Antibody substitutions against 4a-hydroxytetrahydrobiopterin dehydratase

The target was 4a-hydroxytetrahydrobiopterin dehydratase from a Betaproteobacteria bacterium: MQTIDPEAFMIQLNQALDDALIGPNGWRLVDEKACIERRYSFGNFRSCFAFMTQMALYSEHHDHHPCWQQDGSHLVIELHSHDVAGLSKRDLNWAIEAERLYGKSNPSGDDQSKNAL

The starting antibody Fv, numbered sequentially along each chain, was: VH: EVQLVESGGGLVQPGGSLRLSCVASGLTRLGNALSWVRQAPGKGLEWVSAIVGSKSYTYYSDSVKGRFTISRDSSMNTLYLQMDSLRVEDTAVYFCARETLAYNEEDGTYTLGLEYWGQGTLVTVSS VL: QSVVTQPPSVSAAPGQKVTISCSGGSFDDDGNDVSWYQQLPGTAPKLLIYDDSKRPSGIPDRFSGSKSGTSATLDITGLQTGDEADYYCGTFDYSRPSWVFGGGTKLTVL

Modelled complex:
Amino acid sequence: MQTIDPEAFMIQLNQALDDALIGPNGWRLVDEKACIERRYSFGNFRSCFAFMTQMALYSEHHDHHPCWQQDGSHLVIELHSHDVAGLSKRDLNWAIEAERLYGKSNPSGDDQSKNAL
Amino acid sequence: EVQLVESGGGLVQPGGSLRLSCVASGLTRLGNALSWVRQAPGKGLEWVSAIVGSKSYTYYSDSVKGRFTISRDSSMNTLYLQMDSLRVEDTAVYFCARETLAYNEEDGTYTLGLEYWGQGTLVTVSS
Amino acid sequence: QSVVTQPPSVSAAPGQKVTISCSGGSFDDDGNDVSWYQQLPGTAPKLLIYDDSKRPSGIPDRFSGSKSGTSATLDITGLQTGDEADYYCGTFDYSRPSWVFGGGTKLTVL
Repeated sequence: MQTIDPEAFMIQLNQALDDALIGPNGWRLVDEKACIERRYSFGNFRSCFAFMTQMALYSEHHDHHPCWQQDGSHLVIELHSHDVAGLSKRDLNWAIEAERLYGKSNPSGDDQSKNAL
Repeated sequence: EVQLVESGGGLVQPGGSLRLSCVASGLTRLGNALSWVRQAPGKGLEWVSAIVGSKSYTYYSDSVKGRFTISRDSSMNTLYLQMDSLRVEDTAVYFCARETLAYNEEDGTYTLGLEYWGQGTLVTVSS
Repeated sequence: QSVVTQPPSVSAAPGQKVTISCSGGSFDDDGNDVSWYQQLPGTAPKLLIYDDSKRPSGIPDRFSGSKSGTSATLDITGLQTGDEADYYCGTFDYSRPSWVFGGGTKLTVL
């Protein structure tokens, strides 16, 4: 599994995700070269846990798990690939899938799926 | 239908400049990456430069960095390659190509492909 | 640093099968996806295979791709004289970032 340069990673993520989902109010670099972070808010605990359940199943399927902290209806996610001590394509796929699922529970969703071949 | 048409190629002396254009149409939104790929006579494909995303992030191969500048207009329908300080080894057919992001719903993964290519424009750098 | 390597040429008779290899780079299971391009004489490249093994609409199933370890292959069965072309593997190397192509393989149908 190949390490991706953090700045290149964020640009590739921005190719797949709306500009609003990149930066301080979306996915951002933490420690600039080690991991990315996302903070989500949900309407209630049930919605937060349902999202986590879906992403836990995704994580198990891809053998790639986040570090996350849930408190009530709020979720903080940190992603990195400890195997390569940095960011990898698994982190890219995880973040994109998370936004796809979060967008389904939020009407302002991202339409990046329209770029399929 | 996405169509890519390059123009601006021609004969130029070493040290000269040219600007290539590529007109892209068909899709109503160009959030995908656009690339220049070149092919020297009798040689293989060499990626040159890309412009990615709505914020127009730019990348360059080491062979052209500092000499070439990729850009696109505010409508996102025309791609440019400004080529300065041209060398004989820059002689090639220059293709405009567009990336498409593919989603695999069965396993939740994403991949890239250079799906659309223009016909190319020839740049010849010689004395 | 990574070099993507293809044999410079392959040949076979009409109706036979050829395999074109593409090796090097970051083609592991969680690495970069491989795409294949056909360039007929005097024309622009055309996408044949993406995501290692998938065919765009209009590409016949006698073209197939696979990836294993650090190697990818393009198989062409039922060779036709119209298949004479240069074939390139390509990948987007996220670490650079950039597209990287193999050197190309010239297919001759004898």

Every structure and every effect on binding described here was computed, not measured.

We began with VH K55R and VL P97Y. The lysine, in CDR-H2, grazed target D19, and the proline, in CDR-L3, rested on target A8. Predicted recognition was poorer than in the reference, our best design so far, here the starting antibody. The mutant could not be placed reliably, leaving the cause open.

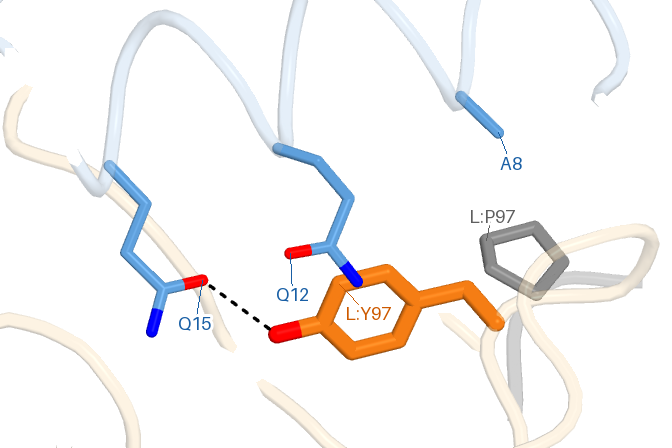
VL P97Y near target A8, Q12 and Q15, with the old side chain gray, the new one orange and target residues blue. These views use one predicted model apiece and draw its polar contacts as dashes; the discussion ignores those that don't recur across predictions.

Next came VL G31D/P97K, replacing the same proline and a CDR-L1 glycine that brushed target K89. This binder was predicted to underperform the reference badly. Again no dependable complex emerged, so neither new charge could be singled out.

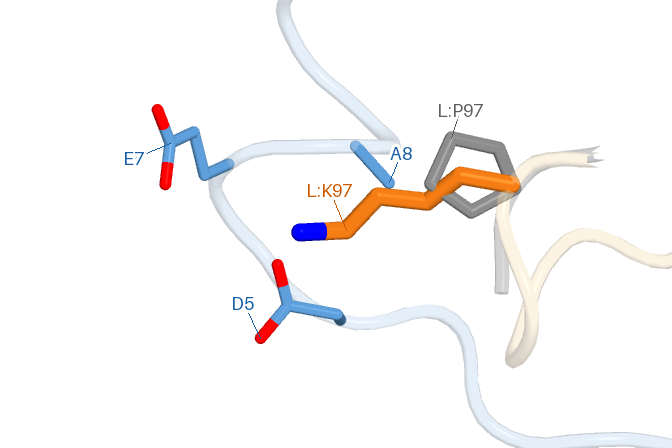
VL P97K near target D5, E7 and A8.

VH G31N replaced a CDR-H1 glycine that only skimmed target Q15. The mutant was a stronger predicted binder and became the reference. Asparagine packed against Q15 and hydrogen-bonded to the backbone of target N14 and L17, while VH R29 and A33 gained bonds to Q15. Its amide probably suited the backbone groups exposed where this target helix ended.

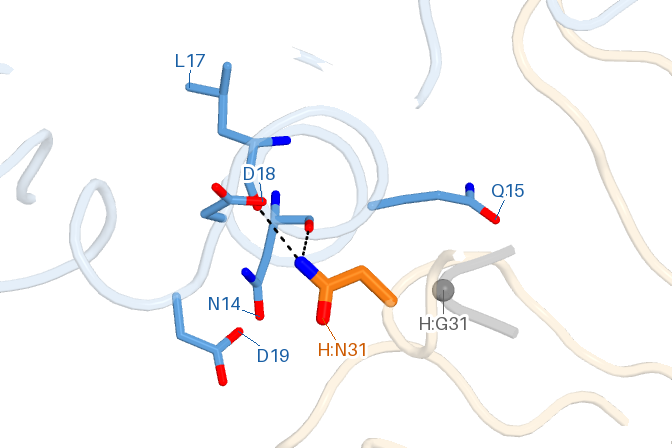
VH G31N near target N14, Q15 and L17.

We then tried VH R29K/N31V/G53S/S56G. R29 had bonded to the backbone of target Q15 and A16, and N31 to that of N14 and L17; G53 grazed N14, and S56 had no stable partner. These substitutions were expected to reduce affinity. Serine 53 packed against N14, but positions 29 and 31 lost their hold, and the VH A33 bond disappeared. Dismantling that CDR-H1 network was the likely cost, since valine's side chain cannot hydrogen-bond.

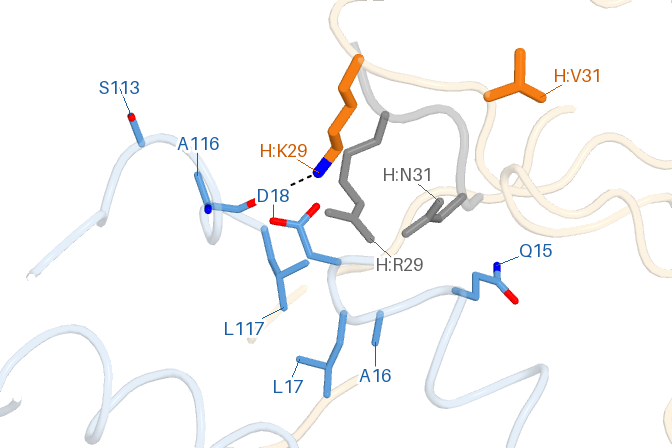
VH R29K/N31V near target Q15, A16 and L17.

Another mutant combined VH S54I/G108A with VL D30Y/D93N. The original residues, in order, hydrogen-bonded to target D19 and Y58, formed a salt bridge with R90, and hydrogen-bonded to Q2. According to the prediction, it bound about as well as the reference, which we kept. Isoleucine packed on target D19, tyrosine on M1 and alanine on Y58, retaining its backbone bond, while asparagine scarcely reached Q2. New packing may have offset the lost polar contacts.

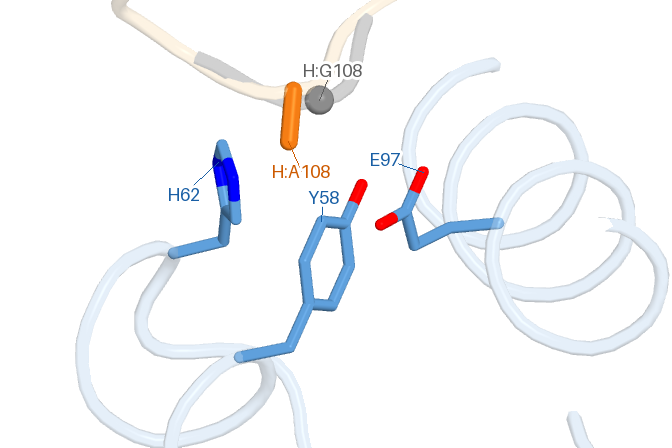
VH G108A near target Y58, H62 and E97.

Next were VH R29Y/D107T/L112Y and VL S95N. R29 bonded to the target backbone at Q15 and A16, and D107 used its own backbone to bond to H62. L112 brushed target Q12 and Q15, and S95 lay against Q2. The modelled binder held on more tightly and became the reference. Y29 added a bond to the target backbone at L17, Y112 at Q12, and N95 at T3 and D5, while T107 kept the H62 bond. VH Y110 also gained bonds to target E97 and R100. The extra backbone recognition plausibly helped, although credit was shared.

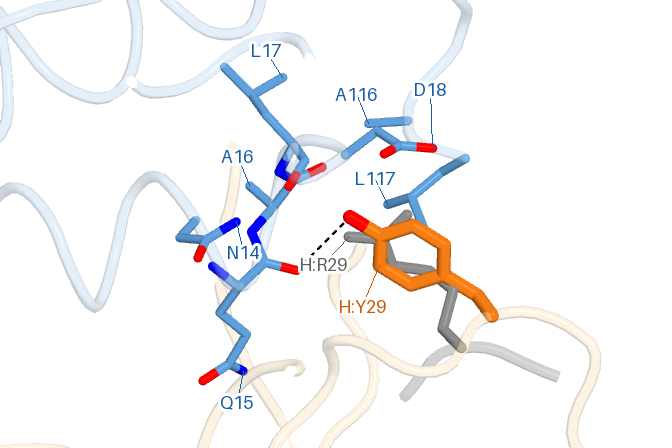
VH R29Y near target Q15, A16 and L17.

VH Y29R then reversed one substitution alone, removing the tyrosine bonded to the backbone of target Q15, A16 and L17. Predicted recognition was poorer than in the reference. Arginine kept only the A16 bond and formed a salt bridge with target D18. Fitting the helix end apparently mattered more than pairing charges, and tyrosine stayed.

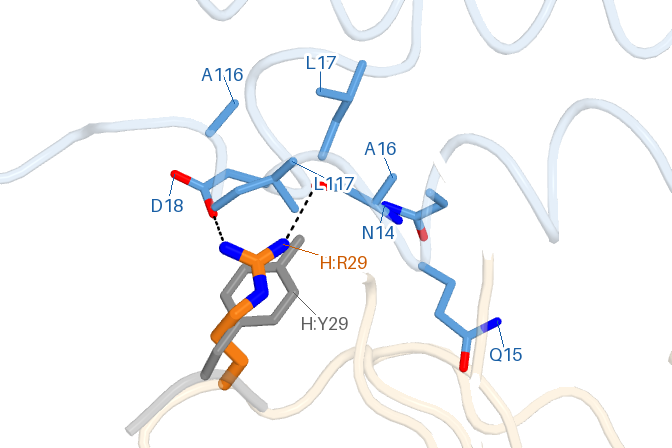
VH Y29R near target A16, L17 and D18.

VH Y103R came together with VL P97F. The CDR-H3 tyrosine had hydrogen-bonded to target R100, and the proline by now had no lasting contact. This binder outperformed the reference in the prediction and replaced it. Arginine formed a salt bridge with target E97, despite lying near the like-charged R100, and phenylalanine packed against target Q12 and Q15. Either could have outweighed the bonds lost by VH Y29 and E99. The earlier P97Y mutant had carried a different partner substitution, so it could not settle which ring suited this site.

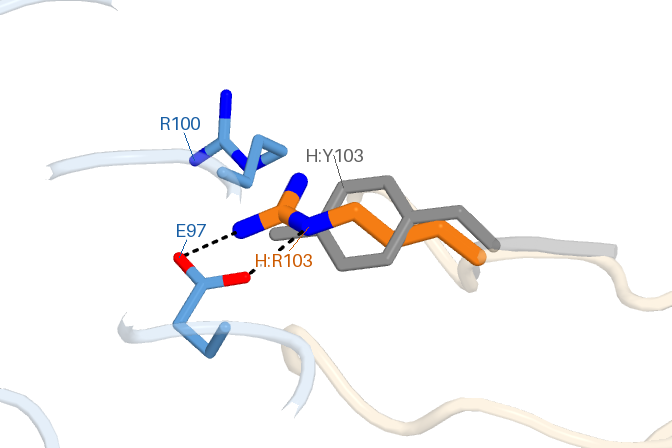
VH Y103R near target E97 and R100.

VL Y94R replaced a CDR-L3 tyrosine that packed against target I4, K89 and L92 and bonded through its backbone to Q12. The mutant was a far weaker predicted binder than the reference. Arginine touched target I4, Q12 and K89 but lost L92 and the backbone bond, and VH Y112 and VL F92 lost contacts with Q12. A flexible, positive side chain beside a lysine was probably a poor stand-in for a ring.

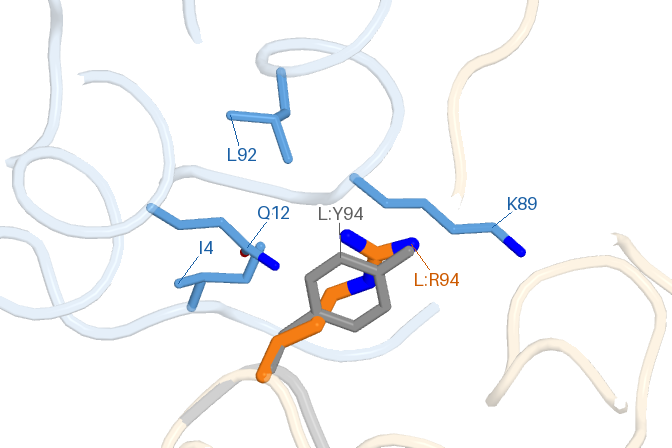
VL Y94R near target I4, Q12, K89 and L92.

We next combined VH N31S/A33S/V52R with VL D30P. At target Q15, N31 made a backbone hydrogen bond, A33 a glancing contact and V52 a packing contact; D30 paired with target R90. These substitutions were expected to reduce affinity sharply. Position 31 disengaged, positions 33 and 52 touched Q15 much as before, and proline lay against target M1 with no salt bridge. Since D30Y had been tolerated in another mutant, losing that bridge seemed an incomplete explanation; losing N31 may have contributed.

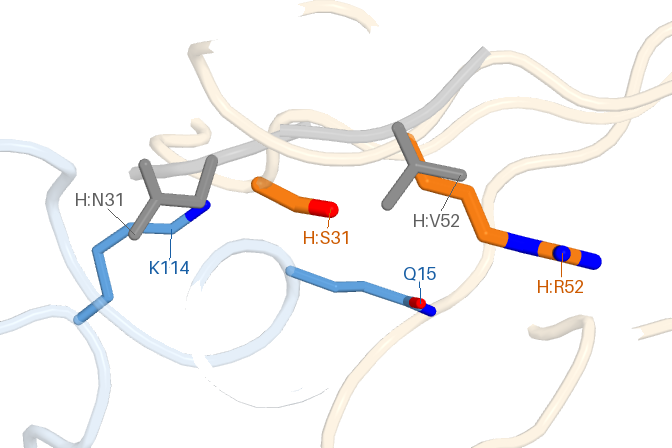
VH N31S/V52R near target Q15 and K114, with the old binder laid onto the new pose.

Then came VH T28L/Y110L with VL G31W/Y94S. T28 had no regular partner, whereas Y110, in CDR-H3, packed along target N93, I96 and E97 and bonded to N93 and E97. The backbone of G31 bonded to target K89, and Y94 occupied the I4, K89 and L92 patch. Predicted binding was much worse than for the reference. No trustworthy pose was found, though removing two well-packed rings was a plausible cause.

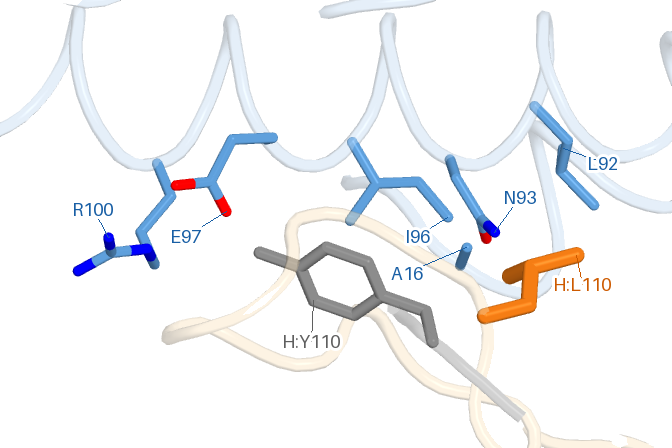
VH Y110L near target N93, I96 and E97, with the mutant laid onto the earlier design's pose.

VL Y94H changed only the tyrosine against target I4, K89 and L92. The modelled binder held on about as tightly as the reference, which was retained. Histidine lost target L92 but packed against I4, Q12 and K89, kept the backbone bond to Q12 and added another. Set beside arginine, this suggested that a flat, largely uncharged ring mattered more than tyrosine itself.

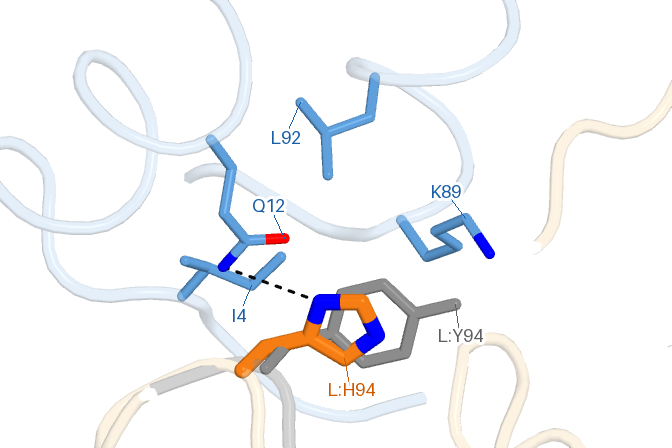
VL Y94H near target I4, Q12, K89 and L92.

VH T28V/G53P/Y110N was joined by VL F92Q. T28 had no steady partner, G53 brushed target N14 and Q15, Y110 lay along N93, I96 and E97, and F92 packed on Q12. Predicted recognition was far poorer than in the reference, and the complex could not be confidently modelled. Losing Y110 was again a suspect, as was a rigid proline in CDR-H2.

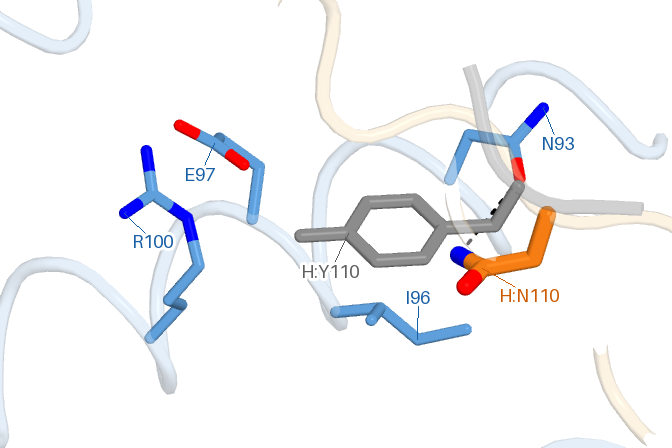
VH Y110N near target N93, I96, E97 and R100.

VL F92E replaced just the CDR-L3 phenylalanine resting on target Q12. This binder was predicted to outperform the reference and was adopted. Glutamate hardly touched Q12, and VH Y112 lost its bond there, while VH Y29 gained bonds to the target backbone at N14 and Q15. The same shifts had accompanied Y94H without benefit, so the contacts did not explain the gain.

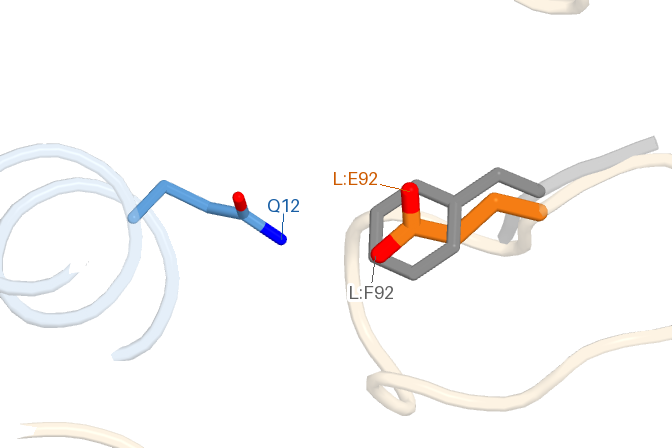
VL F92E near target Q12.

The best design carried VH R29Y/G31N/Y103R/D107T/L112Y and VL F92E/S95N/P97F. Its interface was modelled with confidence, and its predicted binding was far better than at the start.

Its sequence was: VH: EVQLVESGGGLVQPGGSLRLSCVASGLTYLNNALSWVRQAPGKGLEWVSAIVGSKSYTYYSDSVKGRFTISRDSSMNTLYLQMDSLRVEDTAVYFCARETLARNEETGTYTYGLEYWGQGTLVTVSS VL: QSVVTQPPSVSAAPGQKVTISCSGGSFDDDGNDVSWYQQLPGTAPKLLIYDDSKRPSGIPDRFSGSKSGTSATLDITGLQTGDEADYYCGTEDYNRFSWVFGGGTKLTVL

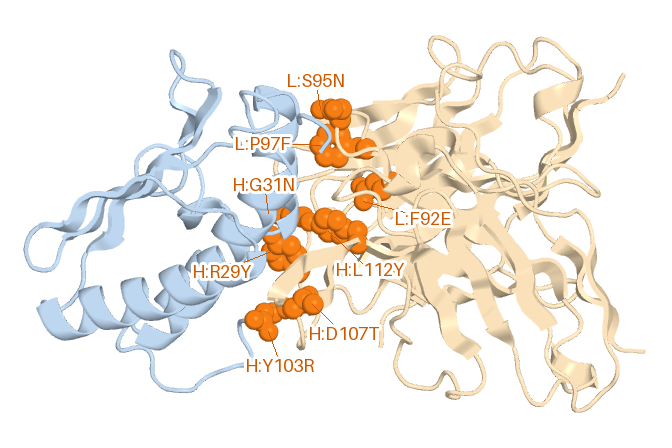
The final complex, with the target pale blue, the binder pale orange and side chains that differ from the start as orange spheres.

Overall, the predictions favored side chains that hydrogen-bonded to the target backbone from N14 to L17, with tyrosine at VH 29 and asparagine at VH 31. They favored a ring, tyrosine or histidine, at VL 94 against target I4, Q12 and K89, and glutamate over phenylalanine at VL 92. On evidence from combined substitutions only, they also favored keeping VH Y110 along target N93 to E97, with VH R103 opposite E97, VH Y112 and VL F97 on the Q12 to A16 stretch, and VL N95 at the target's N-terminal backbone. The choices to avoid were arginine at VH 29 or VL 94 and, less certainly, replacing VH N31 or Y110.